Side-chain requirements of a minibinder against a Bacteroidota HIT family protein

The starting design was a helical minibinder of 92 residues that lay across several loops and a neighbouring helix of its target, a HIT family protein from Bacteroidota. All structures and binding effects described here were computed, and none was measured.

Target sequence: MSEMSVTCPFCNLKGEIEIICETENCIAFYDGFPVNPGHALVIPKRHIANYFELSCEEIQEMQIVLRRVKGIIDERYHPDGFNIGVNVNEAAGQSVFHVHMHLIPRYKDDVENPKGGVRGVIPHKQKY

Starting design: LLIFSEYYLENADHFVKIYARIFKRIYKRRKKLRRKRKGKKGKSKKGKKKLRRTDRQYRKVRDDMYQYARLLKNNGYTRQYNQMMSVLERYQ

In silico complex, binder last:
Amino acid sequence: MSEMSVTCPFCNLKGEIEIICETENCIAFYDGFPVNPGHALVIPKRHIANYFELSCEEIQEMQIVLRRVKGIIDERYHPDGFNIGVNVNEAAGQSVFHVHMHLIPRYKDDVENPKGGVRGVIPHKQKY
Amino acid sequence: LLIFSEYYLENADHFVKIYARIFKRIYKRRKKLRRKRKGKKGKSKKGKKKLRRTDRQYRKVRDDMYQYARLLKNNGYTRQYNQMMSVLERYQ
């Protein structure tokens, strides 16, 4: 059952959110709590909590949106790299139970030792 | 809006640092392209289009930084405001 939730902030985006682009089943917008300038979220319009329960069509459409958003961020911010990720379930730090894919622009020297990247989801494991 | 403004203010030192880097890089790229445009190679259709695109990017980032500087000033973040304005003035 595909449901919109009245309490879900991603089902009812408020007017202060900056929309980047929108397709039939997906929407992208700038994160209200950006890690770096240009940090964006790509979400399905359908209210679904678990990334692994998305349809193949939703995954493909989200990939198309991700690439379009990356191009827009490149033009505006000129980042040096990106991290891409999804938090799935509370144990991985998911706090809004509506799938959202993070596109995080990275800039040279935005941290001292960036090597390891997403391994840093467990901070002392980032170095290897 | 208030939630977003508070977050940007609480993380002002980080955002000022990153914006300074972005702006310095796009300024240098723009300056380099303007120098090339004075030569024969820079007067091509591709050279003119690249310069126009870079000028547009420069203005977008500059305008974002001015908007953020206004937020900093209006909320008493004087040190960060001064840092942002110094960068904007230096790379014109």

The binder's first helix made most of the contacts. Its Tyr7, Tyr8, Phe15, Ile18, Tyr19 and Ile22 covered the target loop from Phe33 to Pro37 and the adjacent Tyr77 and Tyr107, while its His14 hydrogen-bonded to that loop. Binder Arg25 formed a salt bridge with target Asp80, and on the second helix Asp64 formed another with target Arg76. Each round introduced substitutions into the parent sequence, the best design up to that point, and was judged against it.

Round 1 put valine in place of Phe15, threonine in place of Ile18 and arginine in place of Gln57, and predicted affinity was lower. The variant could not be placed reliably on the target. Phe15 and Ile18 had both rested on target Pro37, so smaller side chains may have left it poorly covered, although the change beside target Glu75 at position 57 could also have contributed.

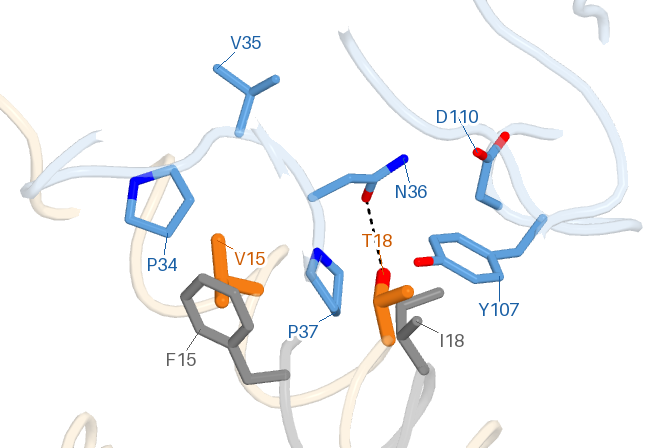
Threonine for Ile18 and valine for Phe15 near target Pro34, Pro37 and Tyr107, with old side chains gray, new ones orange and target residues blue. Only one of the repeated predictions is pictured each time, with dashes for its possible hydrogen bonds; the text counts only contacts that most of the models share.

With lysine in place of both Tyr8 and Ile18, and asparagine in place of Phe15, round 2 gave a predicted loss. Again no dependable binding mode emerged. All three original residues had touched target Pro34 or Pro37, whose nonpolar rings probably offered little to polar or charged replacements.

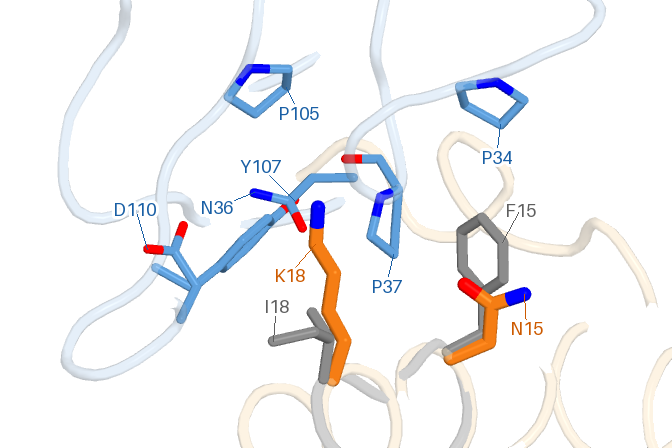
Lysine for Ile18 and asparagine for Phe15, overlaid on the earlier pose near target Pro34, Pro37 and Tyr107.

In round 3, isoleucine in place of Arg25, glutamine in place of Arg29 and arginine in place of Lys60 left predicted affinity about the same. The salt bridge to target Asp80 and two hydrogen bonds to the target backbone disappeared, while binder Ile25 and Ile26 settled against target His78. New packing may have offset the lost polar contacts. The parent sequence was retained.

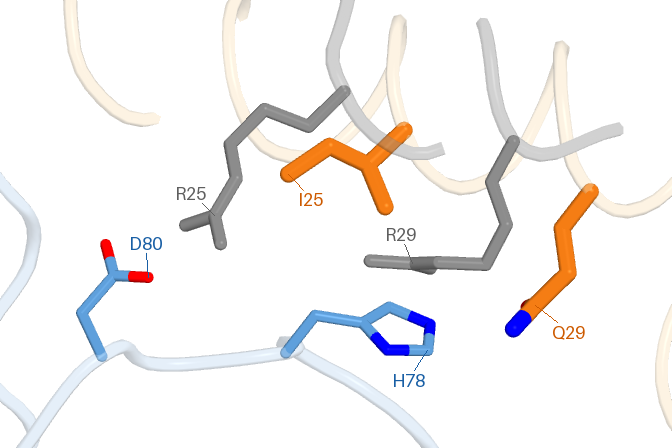
Isoleucine for Arg25 and glutamine for Arg29 beside target His78 and Asp80.

Round 4 tested leucine in place of Tyr7 alone, and the variant was predicted to bind worse. The tyrosine had lain against target Phe33 and Pro34 and hydrogen-bonded to the backbone of the latter. Leucine has neither a flat ring nor a polar group, which may explain why its complex could not be modelled with confidence.

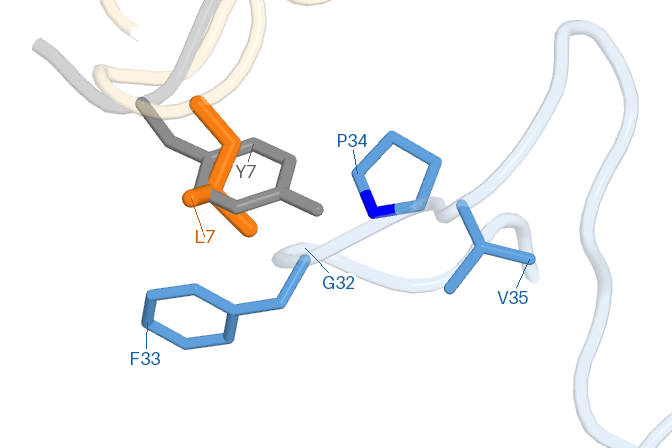
Leucine for Tyr7 beside target Phe33 and Pro34.

Proline in place of Leu2 brought a predicted gain in round 5 and entered the parent sequence. Neither residue touched the target consistently, and binder Phe4 lost its contact with target Gly32, so the contacts did not explain the result. Proline restricts the backbone and might have steadied the amino-terminal loop.

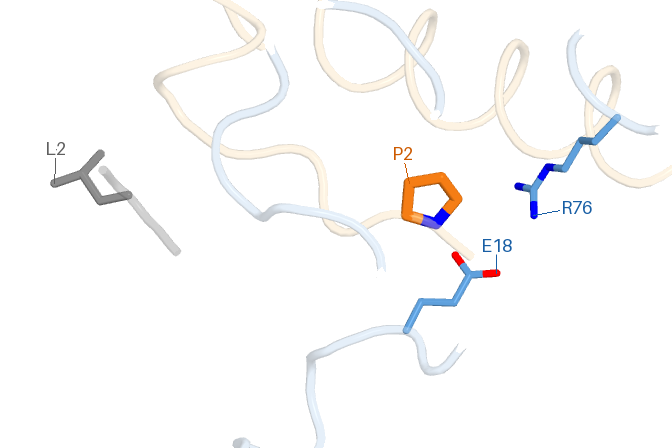
Proline for Leu2 near target Glu18 and Arg76, with the old binder overlaid on the new pose.

Predicted affinity was lower in round 6, with valine in place of Ile3. The isoleucine had leaned on target Glu16, whereas valine, one carbon smaller, only grazed that residue and target Gly32 and Phe33. The extra reach seemed useful at this edge of the site.

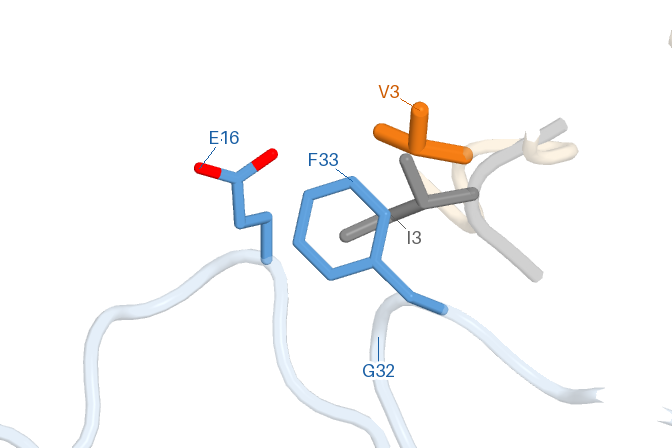
Valine for Ile3 near target Glu16, Gly32 and Phe33, with the old binder overlaid on the new pose.

Round 7 combined histidine in place of Tyr7, lysine in place of Arg25 and lysine in place of Arg59, for a predicted gain, and all three were carried forward. Unlike leucine, histidine preserved both the packing and the hydrogen bond at target Pro34. Lys25 maintained arginine's contacts with target His78 and Asp80, and Lys59 stayed clear of the target. Binder Phe4 regained target Gly32, and binder Gln57 exchanged packing on target Arg76 for a hydrogen bond to the Glu75 backbone. No single substitution could be credited.

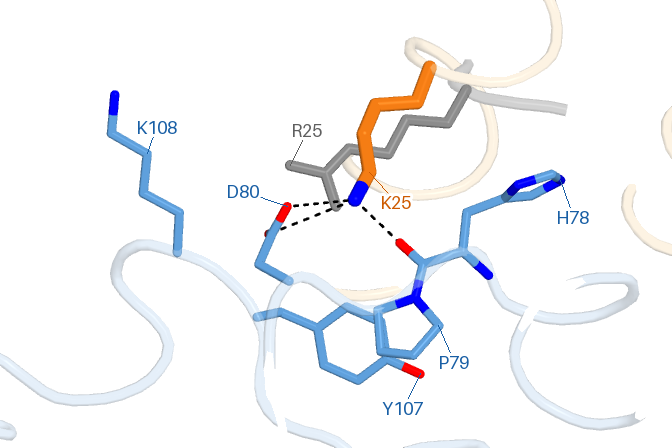
Lysine for Arg25 beside target His78, Pro79 and Asp80.

A predicted loss followed in round 8 from valine in place of Phe4, leucine in place of Ile22 and glutamate in place of Lys60. Leu22 still met target Tyr77 and Tyr107 but no longer Pro37, suggesting that side-chain branching mattered there. Glu60 removed a like-charge pairing with target Arg76 yet scarcely contacted it. Val4 remained on target Gly32, while binder Lys17 lost its hydrogen bond to target Asp109.

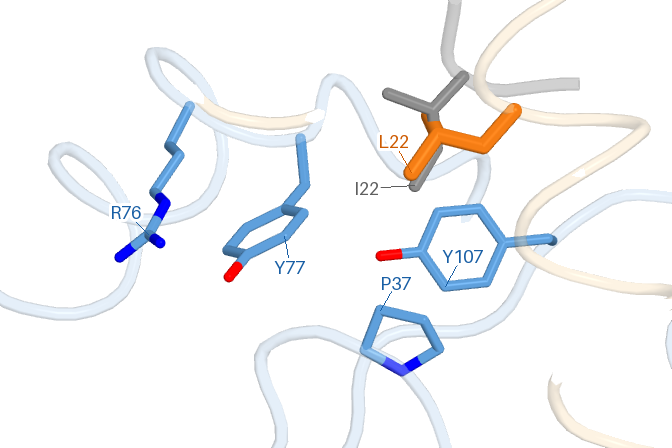
Leucine for Ile22 among target Pro37, Tyr77 and Tyr107.

Round 9, with tyrosine in place of both Phe15 and Ile22 and asparagine in place of Lys17, was predicted to bind far worse. No reliable pose was found. The tyrosines may have crowded the surface around target Pro37, and asparagine may have been too short to reach the target Asp109 backbone.

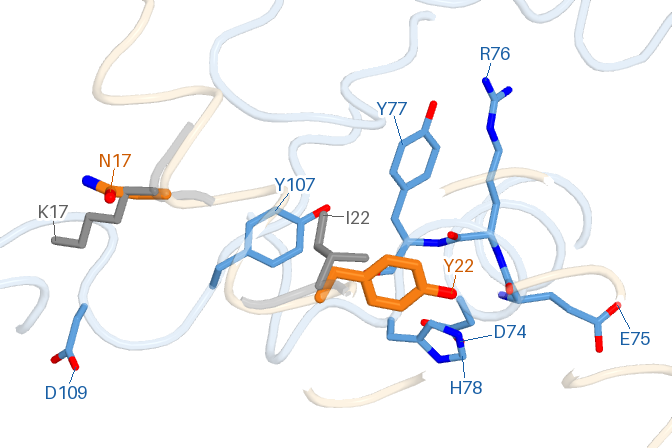
Tyrosine for Ile22 and asparagine for Lys17, overlaid on the earlier pose near target Tyr77, Tyr107 and Asp109.

Aspartate in place of Phe4 and asparagine in place of Asp64 lowered predicted affinity in round 10. Asp4 made a backbone hydrogen bond with target Gly32 and touched target Phe33. Neutral Asn64, however, gave up the salt bridge to target Arg76, and binder Lys60 also slipped off that arginine. The weakened hold on it was a plausible cause.

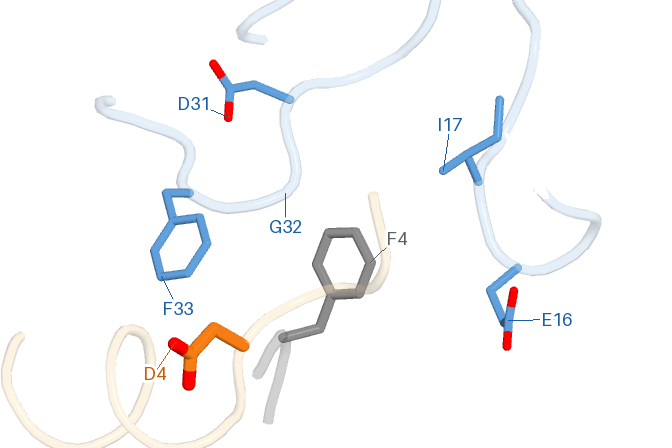
Aspartate for Phe4 near target Glu16, Gly32 and Phe33.

In round 11, aspartate in place of Lys17, isoleucine in place of Lys25 and lysine in place of Arg53 produced a large predicted loss. The pose became uncertain. The original residues had engaged target Asp109, Asp80 and Glu75, respectively. Since Ile25 had been tolerated in round 3, repulsion between the new Asp17 and target Asp109 and Asp110 was a reasonable suspect, though it was not tested alone.

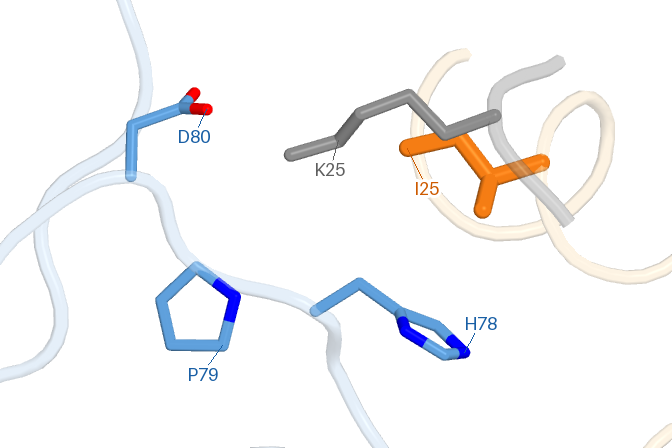
Isoleucine for Lys25 beside target His78, Pro79 and Asp80.

Predicted affinity was far lower in round 12, which put asparagine in place of Leu1, valine in place of Ile3 and tyrosine in place of Phe15. The variant had no well-defined pose. Leu1 and Ile3 had made little contact in this parent sequence, although Val3 had been unfavourable before. Tyr15 was shared with round 9, hinting that its hydroxyl fitted poorly against the target's Pro34 to Pro37 loop.

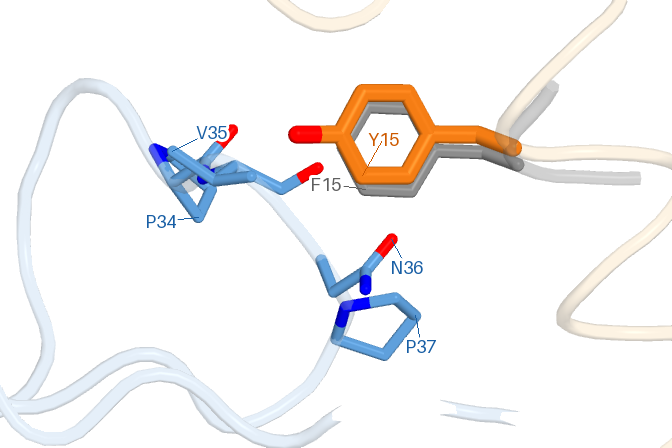
Tyrosine for Phe15 beside target Pro34, Val35, Asn36 and Pro37.

Round 13 put tyrosine in place of His7, tryptophan in place of Arg21 and asparagine in place of Lys25, and the predicted loss was large. Tyr7 made the same contacts as histidine. Trp21 exchanged a hydrogen bond to the target Lys108 backbone for one to target Asp80, and lay against target Tyr107 and Lys108. Asn25 lost both target His78 and Asp80, apparently providing neither lysine's charge nor the packing seen with isoleucine.

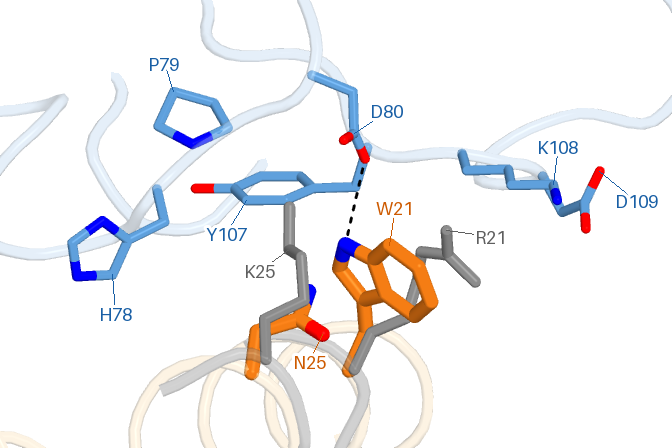
Tryptophan for Arg21 and asparagine for Lys25 near target His78, Asp80, Tyr107 and Lys108.

The round 14 variant, with asparagine in place of Arg21, tyrosine in place of Lys60 and tryptophan in place of Asp64, was predicted to bind far worse. Tyr60 gained a hydrogen bond to target Arg76, but Trp64 abandoned the salt bridge there and found no other partner. Asn21 lost the hydrogen bond to target Lys108, and binder Phe4 left target Gly32. These losses could have masked any benefit from the tyrosine.

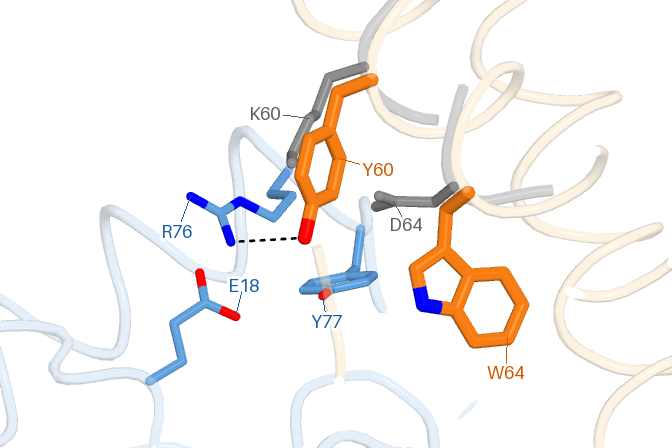
Tyrosine for Lys60 and tryptophan for Asp64 near target Glu18, Arg76 and Tyr77.

Round 15 introduced arginine in place of Lys17, glycine in place of Gln57 and glutamine in place of Val61; predicted affinity was higher, and the variant became the parent sequence. Arg17 hydrogen-bonded to the backbone of target Asp110 as well as Asp109, as its branched guanidinium group allows, and binder Phe15 added contact with target Val35. These gains may have outweighed the loss of contacts from binder positions 4, 57 and 60. Gln61 only brushed target Arg76 and Tyr77.

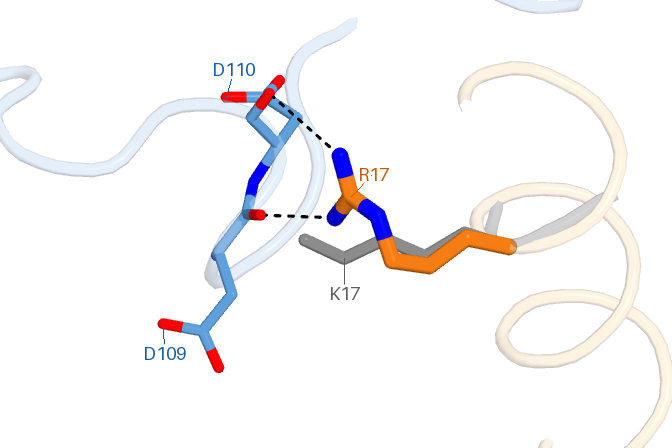
Arginine for Lys17 beside target Asp109 and Asp110.

Lysine in place of Arg21 and glutamate in place of Asp64 gave a predicted gain in round 16, and both were kept. Lys21 retained the hydrogen bond to the target Lys108 backbone but lost arginine's packing there and its salt bridge to target Asp109. The longer Glu64 preserved the bridge to target Arg76 and also reached target Tyr77, with packing and a hydrogen bond, making it the likelier contributor.

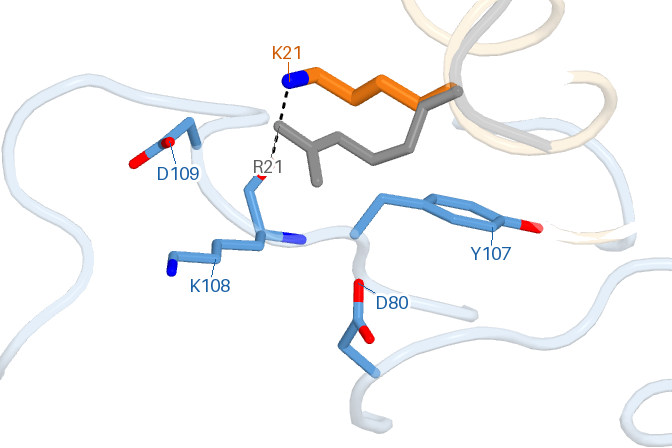
Lysine for Arg21 near target Asp80, Tyr107, Lys108 and Asp109.

Round 17 placed isoleucine in place of Phe15, leucine in place of Ile22 and arginine in place of Lys25, with a large predicted loss. The model gave no trustworthy pose. Arg25 had served in earlier parent sequences, so the likelier cause was the simultaneous change of two residues covering target Pro37.

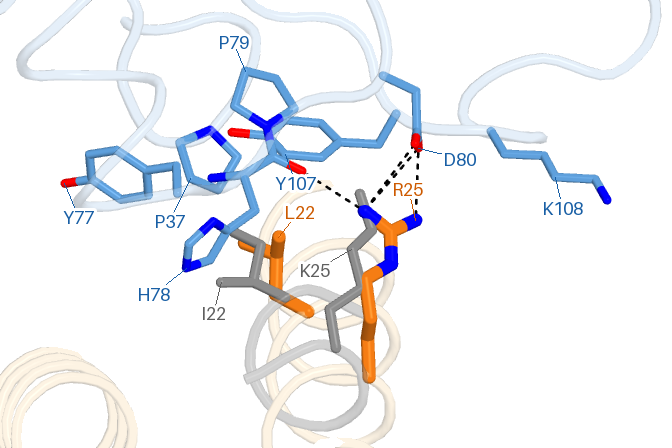
Leucine for Ile22 and arginine for Lys25 near target Pro37, Tyr77, His78 and Asp80.

With tyrosine in place of Lys60 and isoleucine in place of Met84, round 18 was predicted to bind better and supplied the new parent sequence. Position 84 remained out of contact. Where lysine had lacked a steady partner, Tyr60 hydrogen-bonded to target Glu18 and Arg76 and set its ring against target Arg76 and Tyr77. Binder Arg53 gained a hydrogen bond to target Gly71 and Arg56 a salt bridge to target Glu75, although Lys21 lost its hydrogen bond and Glu64 its salt bridge. The contrast with round 14 suggested that the accompanying changes had been responsible for that earlier loss.

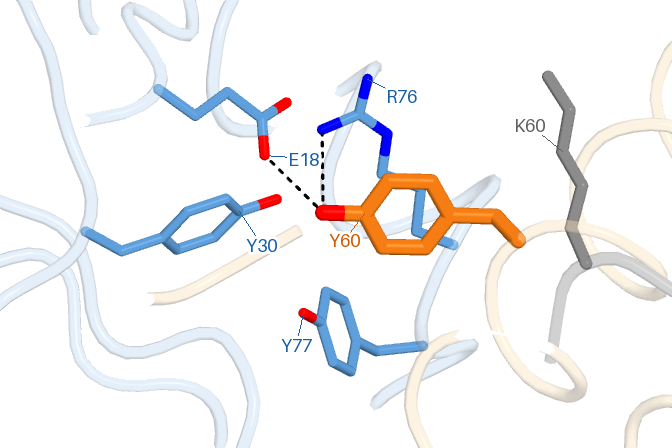
Tyrosine for Lys60 among target Glu18, Tyr30, Arg76 and Tyr77.

In round 19, leucine in place of Arg30, glycine in place of Lys40 and arginine in place of the binder's Tyr77 raised predicted affinity and were adopted. None of these positions held steady contact with the target, so the effect was presumably indirect. Binder Tyr60 switched a hydrogen bond from target Glu18 to Tyr30, and binder Gln61 came to rest on target Arg76.

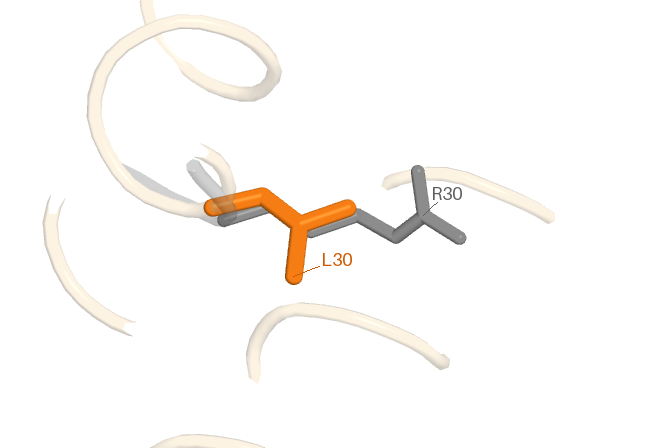
Leucine for Arg30, with no target residue near enough to be shown.

The round 19 variant was the best overall. It had a confidently modelled interface and was predicted to bind far better than the starting design.

Final design: LPIFSEHYLENADHFVRIYAKIFKKIYKRLKKLRRKRKGGKGKSKKGKKKLRRTDRGYKYQRDEMYQYARLLKNNGRTRQYNQIMSVLERYQ

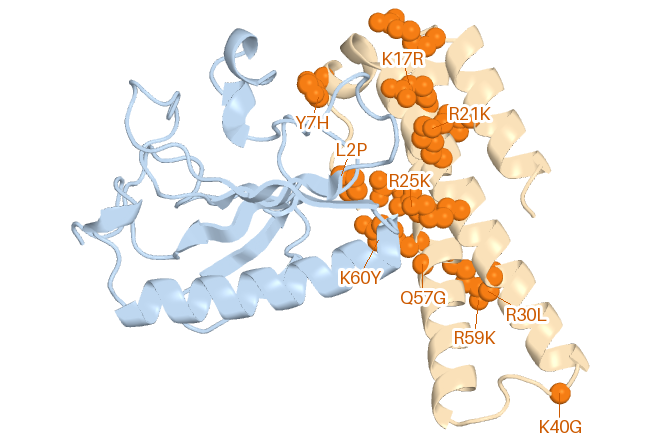
The final complex, with the target pale blue, the binder pale orange and side chains that differ from the start as orange spheres.

Taken together, the predictions favoured a closely fitted nonpolar centre, with binder Phe15, Ile18, Tyr19 and Ile22 over target Pro37 and its neighbours. Every variant altered at position 15, 18 or 22 lost predicted affinity, whether the replacement was smaller, larger, more polar or differently branched, although each carried other substitutions too. Position 7 suited a ring able to hydrogen-bond to target Pro34, either histidine or tyrosine, and position 3 preferred isoleucine to valine.

Around that centre, the predictions favoured long basic side chains facing the target's acidic residues: arginine at 17 for the backbone of Asp109 and Asp110, lysine at 25 for His78 and Asp80, and arginines at 53 and 56 for Glu75. Target Arg76 and Tyr77 were best served by tyrosine at 60, glutamine at 61 and glutamate at 64. The choices to avoid, on this computed and largely combined evidence, were leucine at 7, short polar or acidic residues at 17, asparagine at 25, and asparagine or tryptophan at 21 and 64.